The starting design was a helical minibinder of 63 residues, with its second and third helices lying against loops and strands of the target, the disulphide bond corrector protein DsbC from Polyangia.

Target sequence: MKKILTIAALLTALTGTAFAATNYDLTIEKPAAKVNVKAVAAVKLTAKGVYRINREFPARLSLTAPDGVTLDRTKLMAADAKITEKELKFEIGLTASTAGKKTITGELRGAVCNDADCIPFTEKVSIEVGVAAQ

Starting binder: PSPAFRRRVAAVLRRQRRRLSPRLFRAFDRFQRSQYRRVRRAAGDEGFIAFLLRMAPAFVAQQ

Predicted complex (target, then binder):
């Protein structure tokens, strides 16, 4: 009766959604930027513990530039990434035409794997770049 | 591998061929082949089938 509900609540607590969210870290590398000078930002995903970046999953990064920013590319594929066993890195070329704070938004997709399984991820990214006047 | 296991893998691949663009299906097939020995060794045949079913939506979402 009531004791059966307690067992069900315990099973819900063991779903593992929380531990799945800790299998990698996302890091944004922000450049120093000046108006009309090419700058390079980076989006990095670092696999944790027993997890490794899976080279065979078709990783990609999709980006949206704000007004005043031109990106070299808005869609980057796995071939554009630098991939090691623990790191997936996309470098983003950008040129701002106006000074101020610019926010590039995007979505990173990929997978990290251990021996038994893979965890696909979709991570929203926000790249804030301060652009100095020339 | 057993005939039943081979049929189950084939059924998953046929389903994904219908759902994915030709390019993404080739990527899914390449991916599953690259993972085949490792995942079967660690999780057995049933674990590999479960793995395919977990990963297929991630390829569908790429479209």
């Amino acid at each position: 009766m009531k004791k059966i509900l307690t067992i069900a609540a315990l099973l819900t607590a063991l779903t593992g959604t929380a531990f799945a969210a800790t299998n990698y870290d996302l890091t944004i590398e922000k450049p120093a930027a000046k108006v009309n000078v090419k700058a390079v930002a980076a989006v990095k995903l670092t696999a944790k513990g027993v997890y490794r970046i899976n080279r065979e999953f078709p990783a990609r990064l999709s980006l949206t530039a704000p007004d005043g920013v031109t990106l070299d590319r808005t869609k980057l594929m796995a071939a554009d990434a630098k991939i090691t066993e623990k790191e997936l890195k996309f470098e983003i070329g950008l040129t701002a035409s106006t000074a101020g704070k610019k926010t590039i938004t995007g979505e990173l997709r990929g997978a990290v794997c251990n021996d038994a399984d893979c965890i696909p991820f979709t991570e929203k990214v926000s790249i804030e770049v301060g652009v100095a006047a020339q | 591998p057993s005939p039943a296991f081979r049929r189950r893998v084939a059924a998953v691949l046929r389903r994904q061929r219908r759902r994915l663009s030709p390019r993404l299906f080739r990527a899914f097939d390449r991916f599953q082949r690259s993972q085949y020995r490792r995942v079967r060794r660690a999780a057995g045949d049933e674990g590999f089938i479960a793995f395919l079913l977990r990963m297929a939506p991630a390829f569908v979402a790429q479209q």

From helix 2, the binder's Phe31 rested on the target's Glu56, Phe57 and Cys118, while Arg38, Val39 and Ala42 met the target loop at Asp115 and Ala116. Helix 3 laid Met55, Ala58 and Phe59 over a patch formed by the target's Phe57, Pro58, Cys118 and Pro120, and its Arg54 made a salt bridge with the target's Asp117.

All structures and outcomes here were computed, with no affinity measurements behind them. Each mutant was made from, and compared with, the best design so far, called the baseline.

## Mutant 1: position 12

The first substitution was valine 12 to isoleucine, in helix 1, where the valine had no lasting contact with the target. The predicted effect was neutral, and the baseline stood. Isoleucine did not engage the target either.

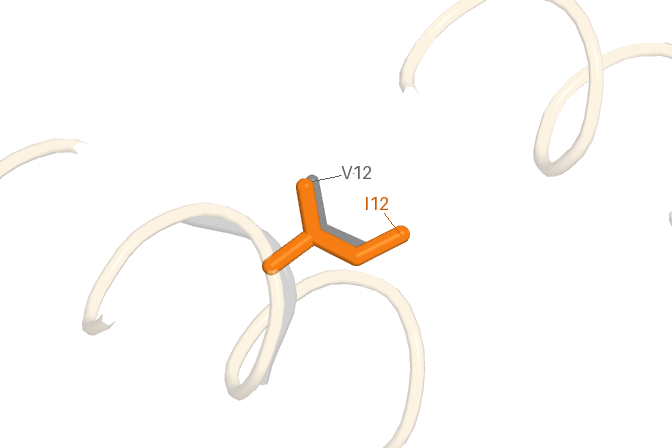
Valine 12 to isoleucine, with the old side chain gray and the new one orange; target residues, otherwise blue, are too distant to appear. These views use one predicted model apiece and draw its polar contacts as dashes; some don't hold up in repeat predictions, and the text doesn't count them.

## Mutant 2: position 59

In helix 3, changing phenylalanine 59 to histidine replaced a ring that lay against the target's Phe57 and Pro58. The result was a large predicted loss, and phenylalanine stayed. The mutant could not be placed reliably on the target, so its contacts were unknown. A smaller, more polar ring probably suited this hydrophobic patch poorly.

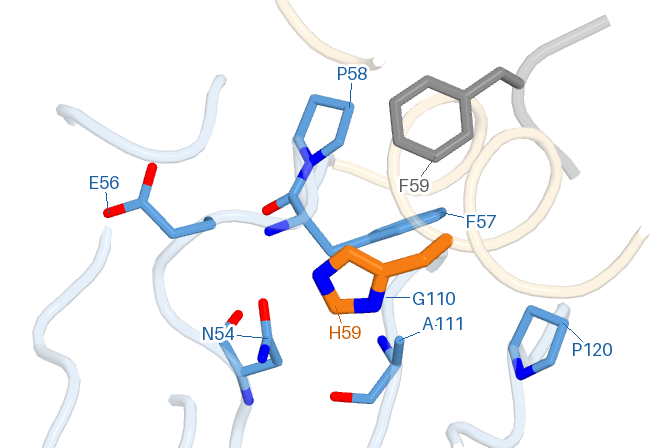
Phenylalanine 59 to histidine, overlaid on the baseline's pose, with target residues including Phe57, Pro58 and Pro120.

## Mutant 3: position 61

Near the end of helix 3 came alanine 61 to lysine. The alanine's backbone had hydrogen-bonded to the target's Arg109. The predicted effect was negative, so alanine was retained. Lysine kept that bond and added a backbone bond to the target's Arg60, but the binder's Gln35 lost its hydrogen bond to Asn54. Bringing a positive charge near these arginines may have been unfavorable.

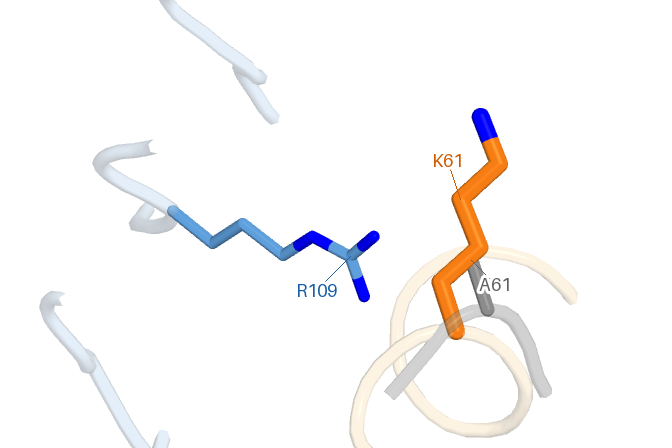
Alanine 61 to lysine, beside the target's Arg109.

## Mutant 4: position 39

Valine 39 to histidine altered a helix 2 residue that touched the target's Ala116. This brought a predicted loss and was dropped. Histidine still touched Ala116 and hydrogen-bonded to its backbone, but contacts shifted along the helix: the binder's Arg30 gained a salt bridge to Glu56, while its Phe31 and Ser34 left the target's Phe57 and Glu56, respectively. The larger side chain may have changed how the helix sat.

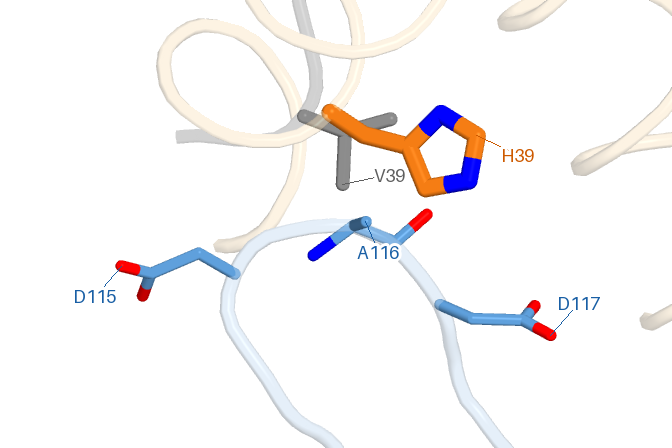
Valine 39 to histidine, with the target's Asp115, Ala116 and Asp117.

## Mutant 5: position 59

Phenylalanine 59 to tyrosine added a hydroxyl to the ring resting on the target's Phe57 and Pro58. The predicted effect was negative, leaving the baseline unchanged. Tyrosine kept both partners, so the contacts alone did not explain the result. Taken with histidine, it suggested that this site disfavored polar groups.

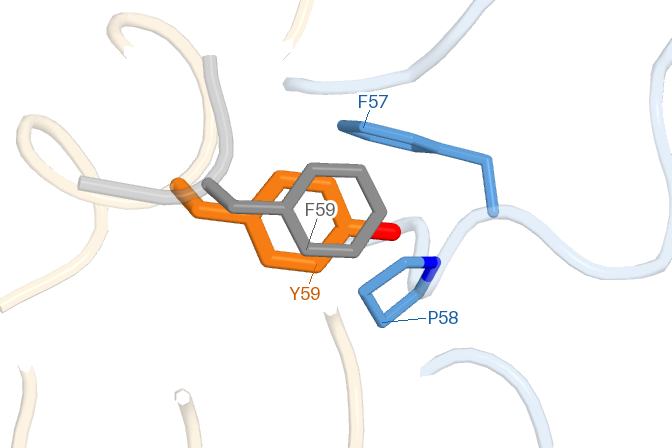
Phenylalanine 59 to tyrosine, against the target's Phe57 and Pro58.

## Mutant 6: position 43

Alanine 43 to arginine lengthened a helix 2 side chain that had only grazed the target's Ala116. It produced a predicted gain and became the baseline. Arginine lay against Ala116 and formed a salt bridge with the target's Asp117. That charge pairing was the likely benefit, although other contacts moved too, and the binder's Arg23 no longer sat near the like-charged Arg60 of the target.

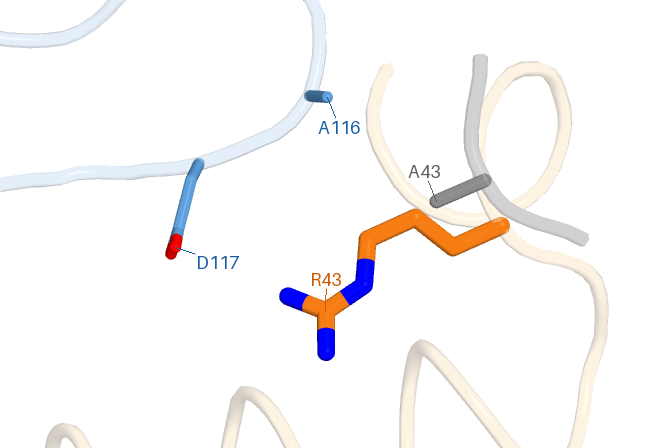
Alanine 43 to arginine, with the target's Ala116 and Asp117.

## Mutant 7: position 43

Next, arginine 43 to lysine exchanged the new partner of the target's Ala116 and Asp117 for another positive residue. The prediction hardly moved, and arginine remained. Lysine leaned on Asp117 instead of Ala116 and preserved the salt bridge, suggesting that charge and reach mattered more than exact shape.

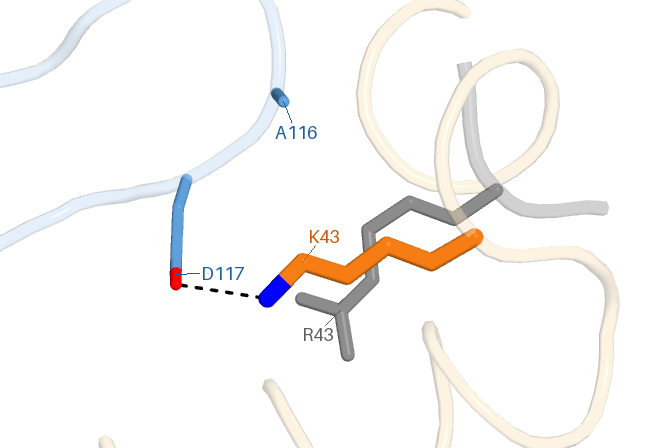
Arginine 43 to lysine, near the target's Ala116 and Asp117.

## Mutant 8: position 62

Glutamine 62 to asparagine shortened a helix 3 side chain. Glutamine had hydrogen-bonded to the backbone of the target's Pro58, bonded through its own backbone to Arg60, and touched Arg109. There was no clear predicted change, so glutamine stayed. Asparagine reproduced all those interactions, apparently without needing the extra length.

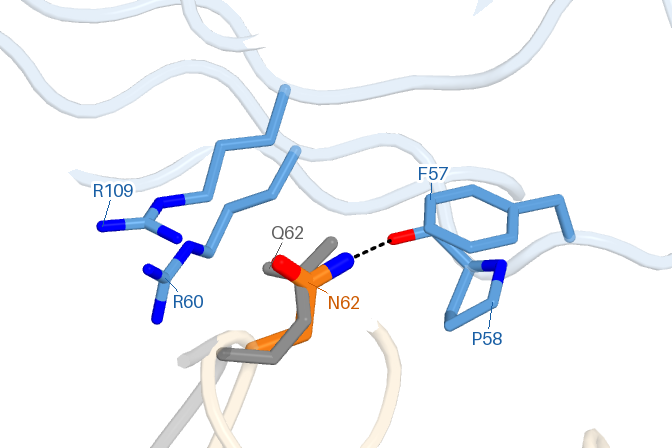
Glutamine 62 to asparagine, among the target's Phe57, Pro58, Arg60 and Arg109.

## Mutant 9: position 51

Phenylalanine 51 to methionine removed a helix 3 ring that contacted the target's Asp117 and Cys118. The predicted effect was positive, and Met51 joined Arg43 in the baseline. Methionine touched only Cys118, while the binder's Gln35, Val39 and Gln62 picked up contacts with the target's Cys118, Ala116 and Phe57, respectively. A slimmer, flexible side chain may have let the surrounding interface settle closer.

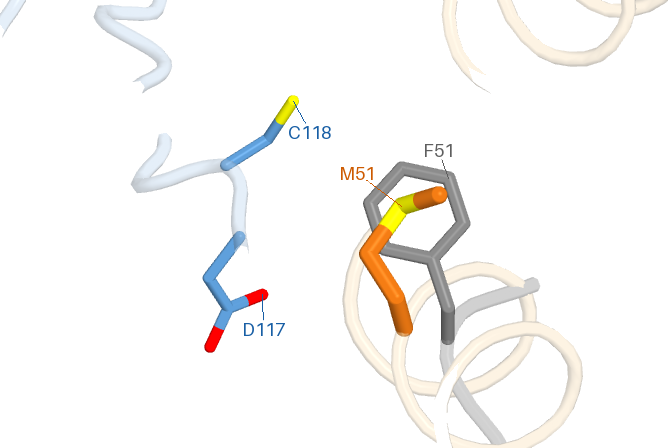
Phenylalanine 51 to methionine, beside the target's Asp117 and Cys118.

## Mutant 10: position 46

Glutamate 46 to arginine reversed a charge in helix 3, at a position with no persistent target contact. Neither a gain nor a loss was predicted, and the baseline held. Arginine found no partner either, so added positive charge alone seemed to offer little.

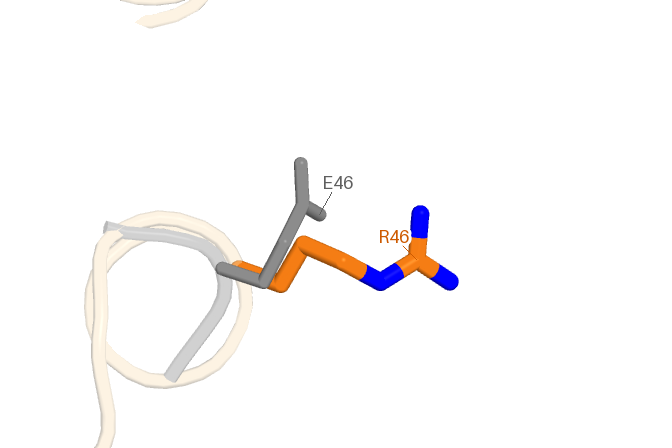
Glutamate 46 to arginine, with no target residue near enough to draw.

## Mutant 11: position 43

Arginine 43 to tryptophan put an aromatic side chain in place of the one that touched the target's Ala116 and paired with Asp117. The predicted effect was strongly negative, and arginine was kept. No dependable bound arrangement emerged. Losing the salt bridge was probably only part of the cost, since alanine had also lacked it; the bulky ring may not have fitted beside the loop.

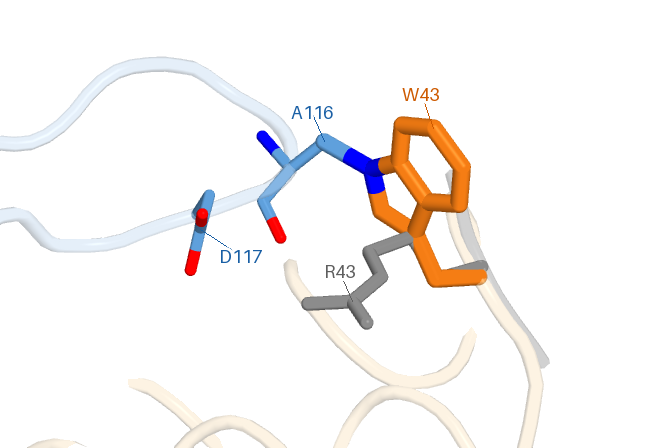
Arginine 43 to tryptophan, with the target's Ala116 and Asp117.

## Mutant 12: position 31

In helix 2, phenylalanine 31 to leucine replaced a ring that by now lay on the target's Asn54, Glu56 and Cys118. A predicted gain followed, and Leu31 was carried forward. Leucine kept Asn54 and Glu56 but gave up Cys118, while the binder's Arg54 gained contact with the target's Pro120. Less bulk may have eased the fit, though the contacts offered no firm explanation.

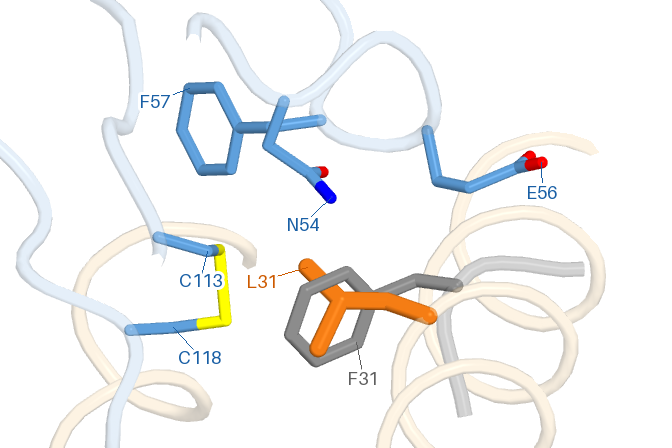
Phenylalanine 31 to leucine, with target residues including Asn54, Glu56 and Cys118.

## Mutant 13: position 27

Alanine 27 to tyrosine enlarged a helix 2 residue that just brushed the target's Glu56 and Pro58. The outcome was a predicted loss, so alanine stayed. Tyrosine made fuller contact with both, but the binder's Leu24 came away from Pro58. The ring may have crowded out its neighbor.

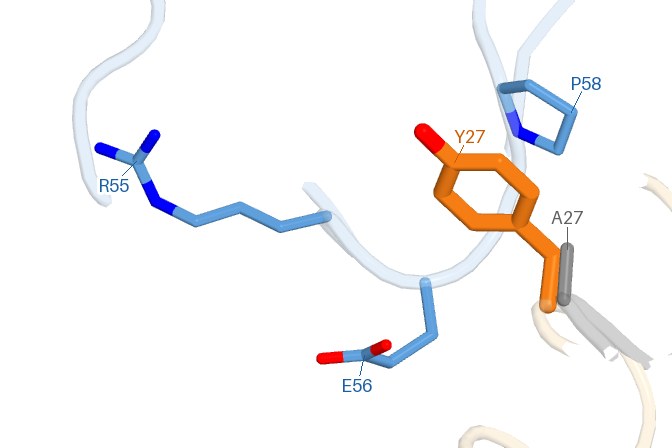
Alanine 27 to tyrosine, near the target's Arg55, Glu56 and Pro58.

## Mutant 14: position 62

Glutamine 62 to methionine changed a residue that touched the target's Phe57 and Arg109 and hydrogen-bonded with Pro58 and Arg60. The predicted effect was negligible, and the substitution was not kept. Methionine lay against all of them and retained the backbone bond to Arg60, but the Pro58 bond disappeared, as did the bond from the binder's Ala61 to Arg109. Extra packing perhaps offset those losses.

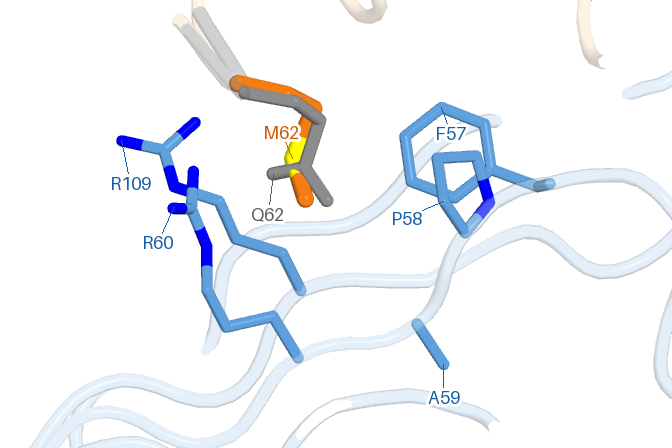
Glutamine 62 to methionine, with target residues including Phe57, Pro58, Arg60 and Arg109.

## Mutant 15: position 21

Serine 21 to threonine fell in a binder loop, where serine had no regular partner on the target. The mutant was predicted to be about level with the baseline, which was retained. Threonine likewise stayed out of the interface.

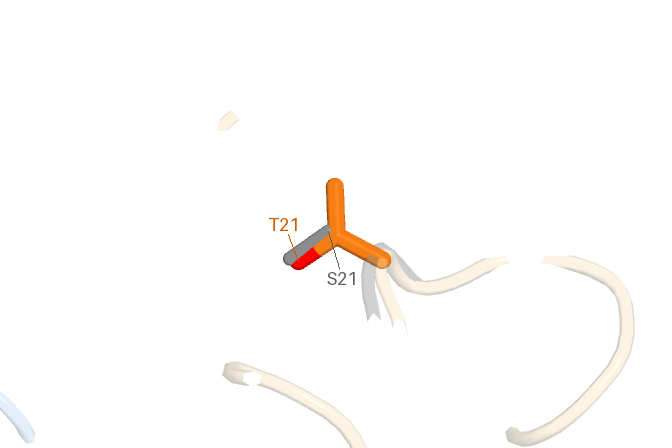
Serine 21 to threonine, too far from the target for any of its residues to be shown.

## Mutant 16: position 62

Glutamine 62 to glutamate introduced a negative charge where glutamine met the target's Phe57, Pro58, Arg60 and Arg109. The predicted effect was neutral, and glutamine remained. Glutamate formed salt bridges with both arginines, but glutamine's hydrogen bonds were lost, along with the bond from the binder's Ala61 to Arg109. The exchange seemed to cancel out.

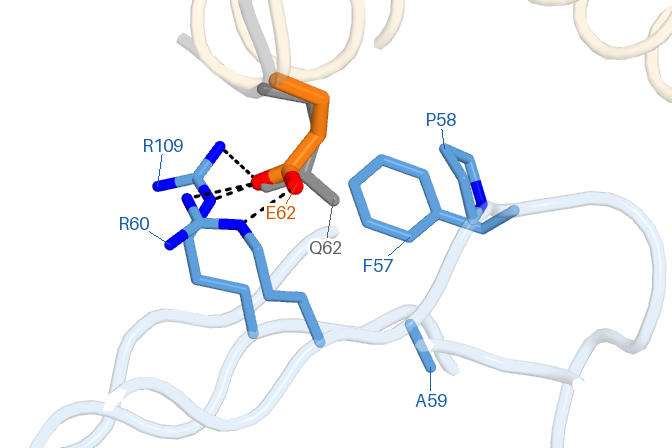
Glutamine 62 to glutamate, with target residues including Pro58, Arg60 and Arg109.

## Mutant 17: position 43

Arginine 43 to lysine came up again, now alongside Leu31 and Met51, with arginine still touching the target's Ala116 and pairing with Asp117. The prediction was essentially unchanged, and arginine stayed. Lysine kept only the salt bridge, supporting the inference that the charge pair was what counted.

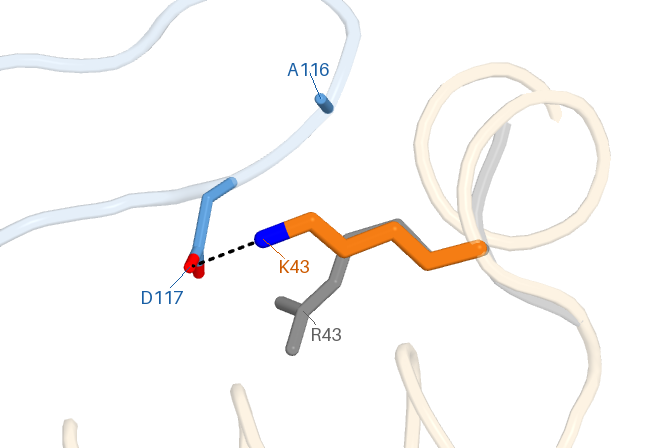
Arginine 43 to lysine, beside the target's Ala116 and Asp117.

## What this target wants

The best design combined alanine 43 to arginine, phenylalanine 51 to methionine and phenylalanine 31 to leucine. It showed a large predicted gain over the start, with a confidently modelled interface.

Final binder: PSPAFRRRVAAVLRRQRRRLSPRLFRAFDRLQRSQYRRVRRARGDEGFIAMLLRMAPAFVAQQ

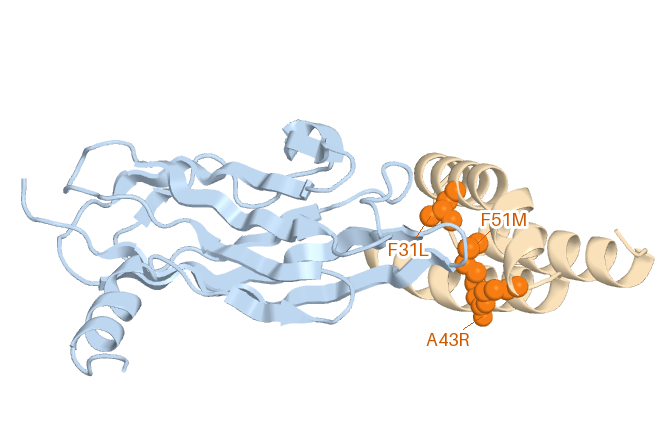
The final complex, with the target pale blue, the binder pale orange and the side chains that differ from the start as orange spheres.

The predictions favored a nonpolar face over the target's Phe57, Pro58, Cys118 and Pro120, supplied by the binder's Met55, Ala58 and Phe59. Of these, only Phe59 was varied, and it outperformed both more polar rings. Nearby, leucine at binder position 31 and methionine at 51 were preferred to phenylalanine.

Opposite the target's Asp117, the predictions favored a long, positive side chain at position 43, either arginine or lysine. The binder's Arg30, Arg38 and Arg54 also paired with the target's Glu56, Asp115 and Asp117, respectively, though their contributions went untested. Position 62 accepted amide, acidic and nonpolar side chains alike, and the substitutions away from the interface made little difference.

The predictions argued against polar rings at binder position 59, tryptophan at 43, tyrosine at 27, histidine at 39 and lysine at 61. Several of those substitutions added local contacts and still brought a predicted loss, so a new contact was best judged by what happened across the whole interface.